# Reading the mutants of a nanobody against a Myxococcia cytochrome c protein

The target is a cytochrome c domain-containing protein from Myxococcia, possibly just one domain of it. The site combines two helical stretches and their neighbouring loops, mixing hydrophobic and charged side chains.

Target: MLLLPTMSNLAKADPEPKRPPPEAYALHCSGCHRLDGRGIPGIAPDLREIGVLLDVDGGRDYLGRVPGVAQAPVGDADLAALLNWVLTEIAHAPPDPAYTAREIAKLRAHPLRDPLAARRALLDPKP

Starting nanobody: QVQLQESGGGLVQAGGSLRLSCATSTHLFGKYTMAWFRQAPGKEREFVAVLNGLFGLTDYANSVKNRFTISRDNAKNTVYLQMNSLKPEDTAVYYCAAPRKATLSSSEEYYDNWGQGTQVTVSS

Numbering runs sequentially along each chain, without an antibody scheme. All structures and binding changes here are computer predictions, not measurements. Each mutant is made from the best design so far, the baseline, and compared with it.

## 1. Phe55 and Thr58

We change phenylalanine 55 to glutamate and threonine 58 to proline, both in CDR2. Phe55 nestles among the target's Pro45, Leu53, Tyr62, Arg119 and Leu123, while the Thr58 backbone hydrogen-bonds to target Arg120.

With these mutations, predicted binding falls sharply, and no reliable complex emerges. Glutamate brings charge into a mostly hydrophobic pocket and proline constrains the backbone, so either could be responsible.

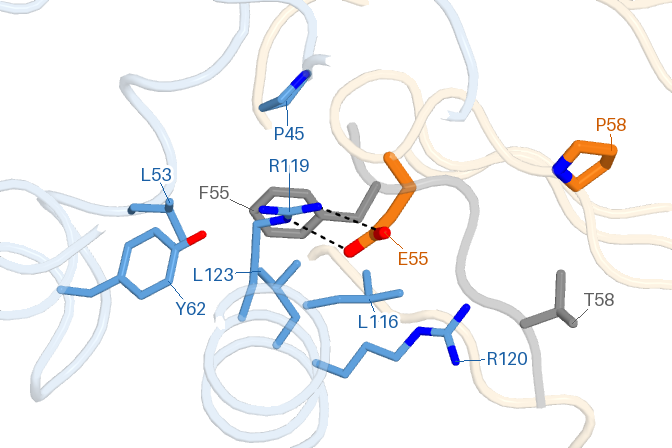
Phenylalanine 55 to glutamate and threonine 58 to proline near target Tyr62, Arg120 and Leu123, with old side chains gray, new ones orange and target residues blue. In every panel, a dashed line is a polar contact in that particular model; the description keeps to bonds found in a majority of the models.

## 2. Phe29

Next is phenylalanine 29 to serine. This CDR1 residue has no consistent contact with the target.

With serine included, the binder is expected to track the baseline closely. Ser29 touches and hydrogen-bonds to target Glu49, but an exposed bond may gain little over bonding to water. The baseline stays.

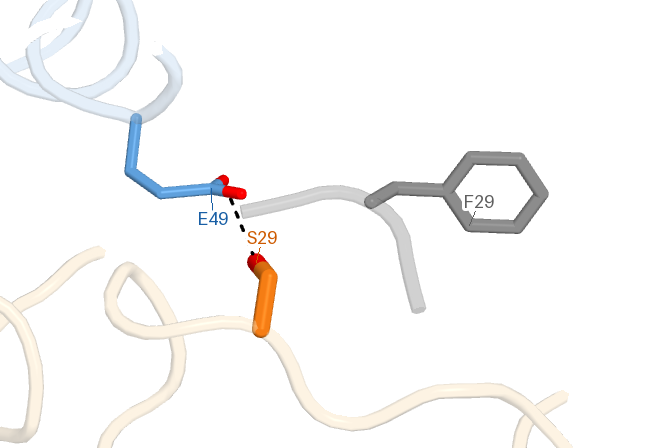
Phenylalanine 29 to serine beside target Glu49, with the old binder overlaid on the new pose.

## 3. Gly30 and Leu104

Here we take glycine 30 to serine and leucine 104 to phenylalanine. Gly30 only grazes target Glu49. Leu104, in CDR3, rests against target Arg120 and Leu123 and shares a backbone hydrogen bond with the latter.

Relative to the baseline, predicted affinity is much lower, with no dependable placement. The larger ring might disrupt the backbone pairing, though this mutant cannot clear serine.

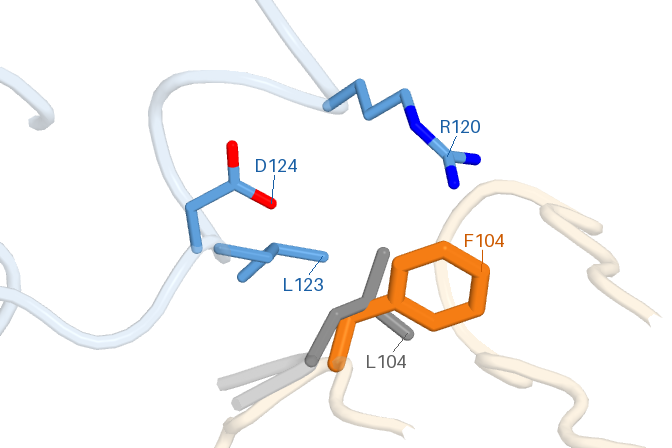
Leucine 104 to phenylalanine beside target Arg120, Leu123 and Asp124.

## 4. Gly30 and Lys101

Now glycine 30 to serine accompanies lysine 101 to glycine. Gly30 skirts target Glu49, while Lys101 in CDR3 lies against target Asp55 and hydrogen-bonds to its backbone.

In their presence, modelled binding is diminished. Ser30 still just brushes Glu49, Gly101 makes no lasting contact, and Leu104 loses its packing against target Leu123. Removing the lysine may loosen CDR3. Since a complex survives with Ser30, Phe104 becomes the stronger suspect in mutant 3.

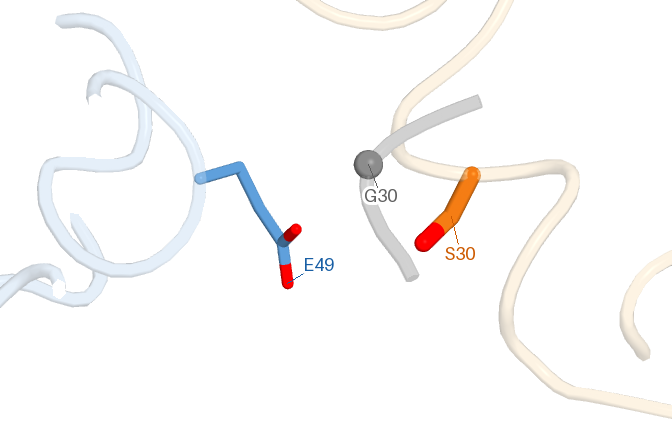
Glycine 30 to serine near target Glu49, with the old binder overlaid on the new pose.

## 5. Phe29 and Asn52

This mutant combines phenylalanine 29 to serine with asparagine 52 to arginine. Phe29 makes no regular contact, whereas Asn52 in CDR2 touches target Leu123.

With this pair, the binder is predicted to fall far below the baseline, and its position becomes uncertain. Ser29 alone was neutral, which points to arginine, probably too long and charged for a spot against leucine.

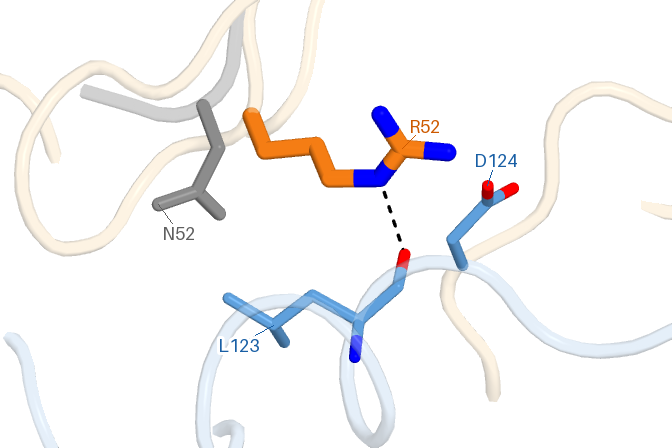
Asparagine 52 to arginine near target Leu123 and Asp124.

## 6. Leu104 and Ser105

Consider leucine 104 to phenylalanine with serine 105 to aspartate. Leu104 contacts target Arg120 and Leu123, and Ser105 lightly touches target Leu123 and Asp124.

Computed affinity drops steeply, with no convincing complex. Both Phe104 mutants behave this way, suggesting poor fit, although Asp105 could also repel target Asp124.

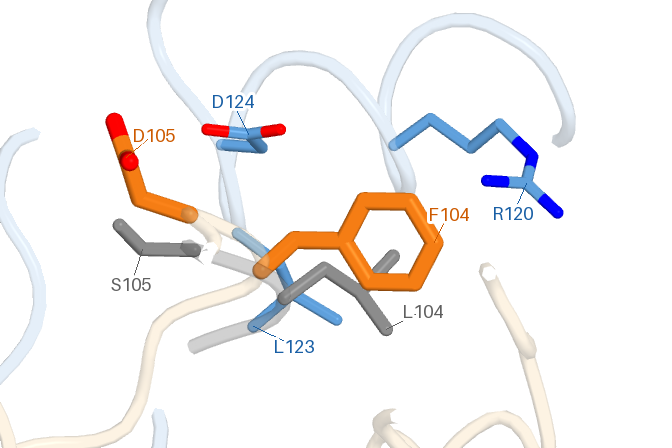
Leucine 104 to phenylalanine and serine 105 to aspartate, overlaid on the earlier pose beside target Arg120, Leu123 and Asp124.

## 7. Asp59

The mutation is aspartate 59 to threonine, in CDR2. Asp59 sits close to target Asp124, which is also negative.

With threonine present, predicted binding is enhanced. Thr59 only grazes target Arg120, so the gain probably comes from relieving repulsion. This becomes the baseline.

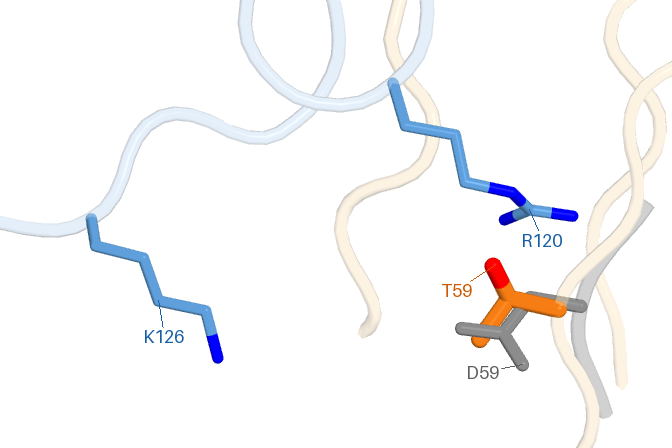
Aspartate 59 to threonine near target Arg120 and Lys126.

## 8. Phe55

Now take phenylalanine 55 to isoleucine. The ring occupies the pocket formed by target Pro45, Leu53, Tyr62, Arg119 and Leu123.

With isoleucine included, the binder is expected to underperform the baseline badly, and it finds no reliable position. Hydrophobicity alone seems insufficient: a shorter, branched side chain probably cannot fill the space a flat ring does.

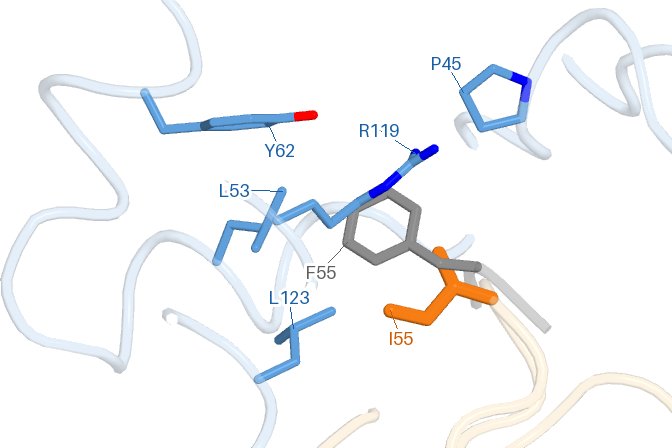
Phenylalanine 55 to isoleucine among target Pro45, Leu53, Tyr62, Arg119 and Leu123.

## 9. Tyr32 and Leu54

We pair tyrosine 32 to phenylalanine with leucine 54 to alanine. Tyr32 in CDR1 contacts target Glu49 and Val52, and Leu54 in CDR2 covers target Glu49, Ile50 and Leu53.

Predicted affinity is far lower, and the binding arrangement is unresolved. Alanine likely leaves a hydrophobic gap, but the missing tyrosine hydroxyl could matter too.

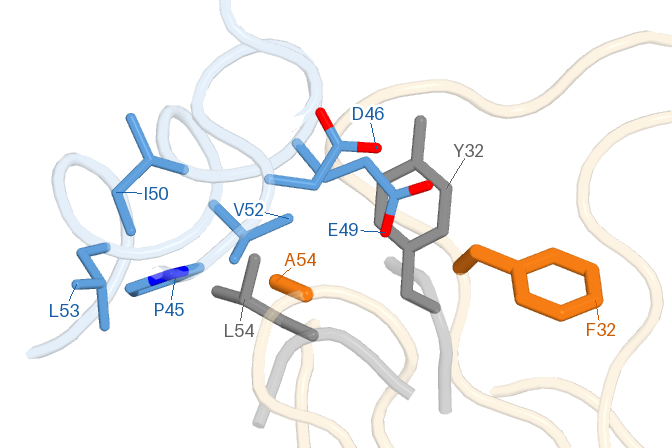
Leucine 54 to alanine and tyrosine 32 to phenylalanine near target Glu49, Ile50, Val52 and Leu53.

## 10. Lys31 and Thr103

Next come lysine 31 to leucine and threonine 103 to phenylalanine. Lys31 in CDR1 touches target Val52 and forms a salt bridge with target Asp55. Thr103 in CDR3 hydrogen-bonds to the backbone of target Leu123.

In their presence, modelled binding is greatly diminished. Leu31 loses regular contact, while Phe103 meets target Val56, Leu123 and Pro125, and the binder's Ser105 and Tyr110 also reach Pro125. The added packing apparently cannot offset the lost polar interactions.

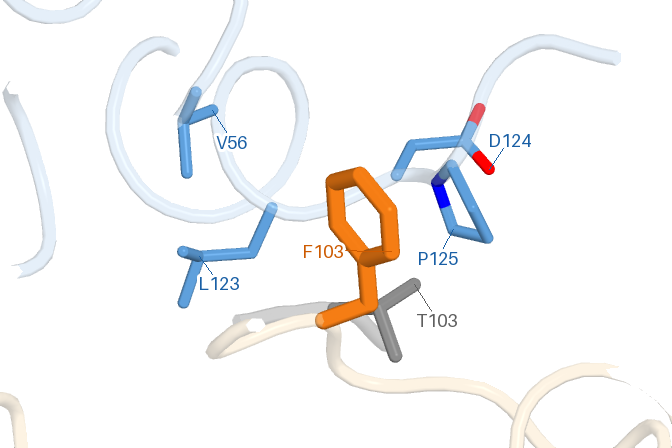
Threonine 103 to phenylalanine beside target Val56, Leu123, Asp124 and Pro125.

## 11. Lys31 and Thr103

This time it is lysine 31 to glutamine and threonine 103 to alanine, replacing the partners of target Asp55 and the target Leu123 backbone.

With both included, the binder is predicted to trail the baseline by far, without a trustworthy complex. Glutamine lacks the charge, and alanine offers no hydroxyl and little packing. Their effects cannot be separated.

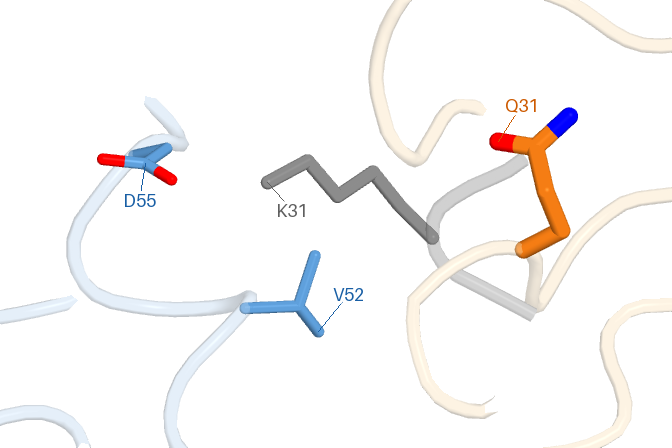
Lysine 31 to glutamine near target Val52 and Asp55.

## 12. Thr103

Consider threonine 103 to isoleucine alone, replacing the hydroxyl that bonds to the target Leu123 backbone.

Relative to the baseline, predicted affinity is lowered. Ile103 and the binder's Tyr110 touch target Pro125. Lys31 leaves target Val52 and switches its salt bridge from Asp55 to Glu49, while Phe55 trades target Tyr62 for Ile50. The binder seems to shift, gaining too little packing to repay the lost hydrogen bond.

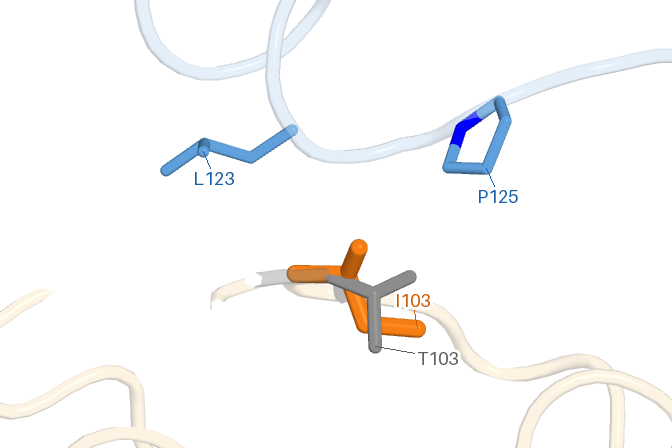
Threonine 103 to isoleucine beside target Leu123 and Pro125.

## 13. Leu54

Here the mutation is leucine 54 to aspartate, where leucine lies across target Glu49, Ile50 and Leu53.

With aspartate present, predicted binding drops drastically and no credible complex forms. It probably both sacrifices hydrophobic packing and repels Glu49.

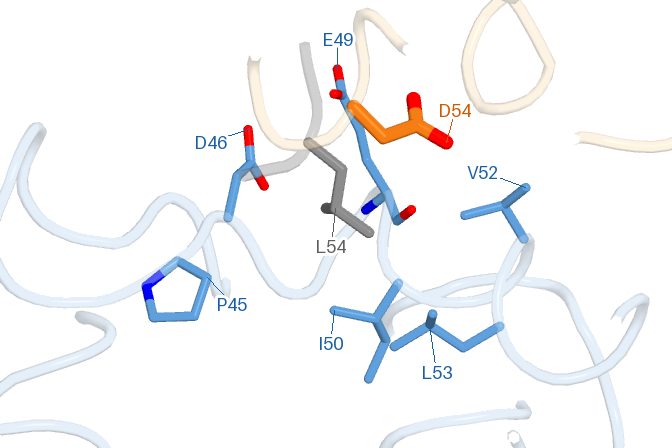
Leucine 54 to aspartate near target Asp46, Glu49, Ile50 and Leu53.

## 14. Leu57 and Leu104

We combine leucine 57 to arginine with leucine 104 to valine. Leu57 in CDR2 leans on target Arg119 and Arg120, and Leu104 on target Arg120 and Leu123.

Carrying both, the binder is expected to fall well short of the baseline, with its placement uncertain. Arg57 would face like charges and valine has less reach, so either could be to blame.

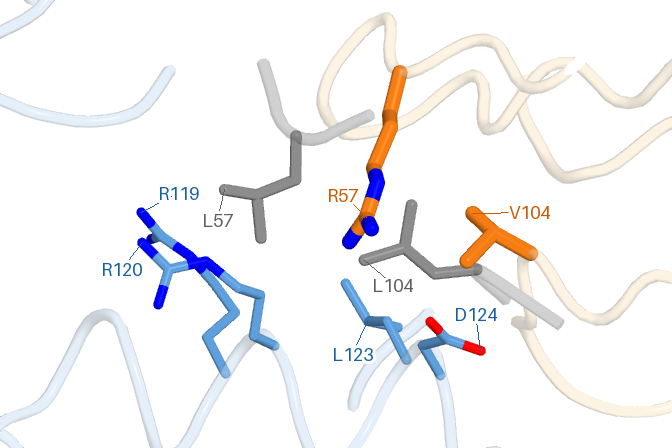
Leucine 104 to valine and leucine 57 to arginine near target Arg119, Arg120 and Leu123.

## 15. Pro99 and Thr103

Take proline 99 to alanine with threonine 103 to isoleucine. Pro99 in CDR3 has no persistent target contact, and Thr103 bonds to the target Leu123 backbone.

Relative to the baseline, predicted affinity is raised, and both mutations are kept. Ile103 now nestles against target Val56, Leu123 and Pro125. Leu57 reaches target Leu123, and Thr59 hydrogen-bonds to target Asp124. Lys31 leaves target Val52 and Asp55 for Glu49, which Tyr32 no longer touches.

Ala99 makes no regular contact, yet it is the only difference from mutant 12. Removing proline may let CDR3 seat the isoleucine better.

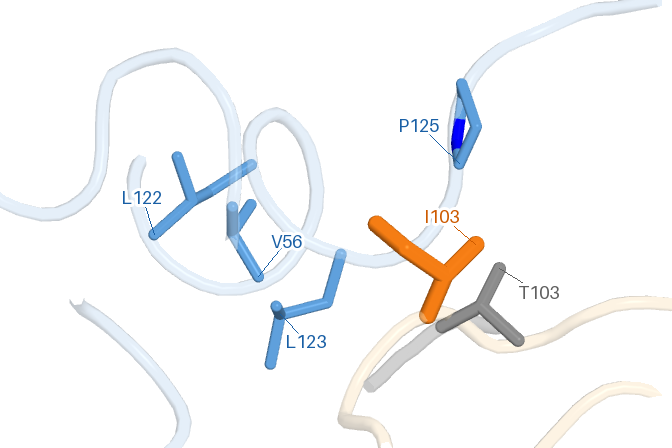
Threonine 103 to isoleucine among target Val56, Leu122, Leu123 and Pro125.

## What this target wants

The best design is mutant 15, carrying aspartate 59 to threonine, proline 99 to alanine and threonine 103 to isoleucine. It is predicted to bind far better than the start, with moderate confidence in the interface.

Final nanobody: QVQLQESGGGLVQAGGSLRLSCATSTHLFGKYTMAWFRQAPGKEREFVAVLNGLFGLTTYANSVKNRFTISRDNAKNTVYLQMNSLKPEDTAVYYCAAARKAILSSSEEYYDNWGQGTQVTVSS

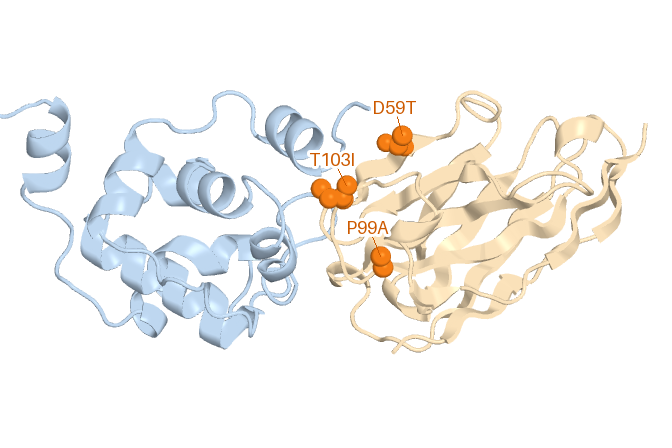
The final complex, with the target pale blue, the binder pale orange and the mutated side chains as orange spheres.

The predictions favor a hydrophobic CDR2 core: Phe55's ring in the pocket between target Leu53, Tyr62 and Leu123, and Leu54 over target Ile50 and Leu53. Near target Asp124, they prefer neutral, polar threonine at binder position 59. In CDR3, they favor Ile103 against target Val56, Leu123 and Pro125, but only alongside Ala99.

Support is less direct for keeping the binder's Lys101, Leu57 against the target's arginines, and Leu104 with its backbone bond to target Leu123, since these changed only in pairs. The predictions argue against acidic residues at binder positions 54, 55 and 59 and against losing the ring at 55. More tentatively, they disfavor arginine at 52 or 57 and resizing Leu104.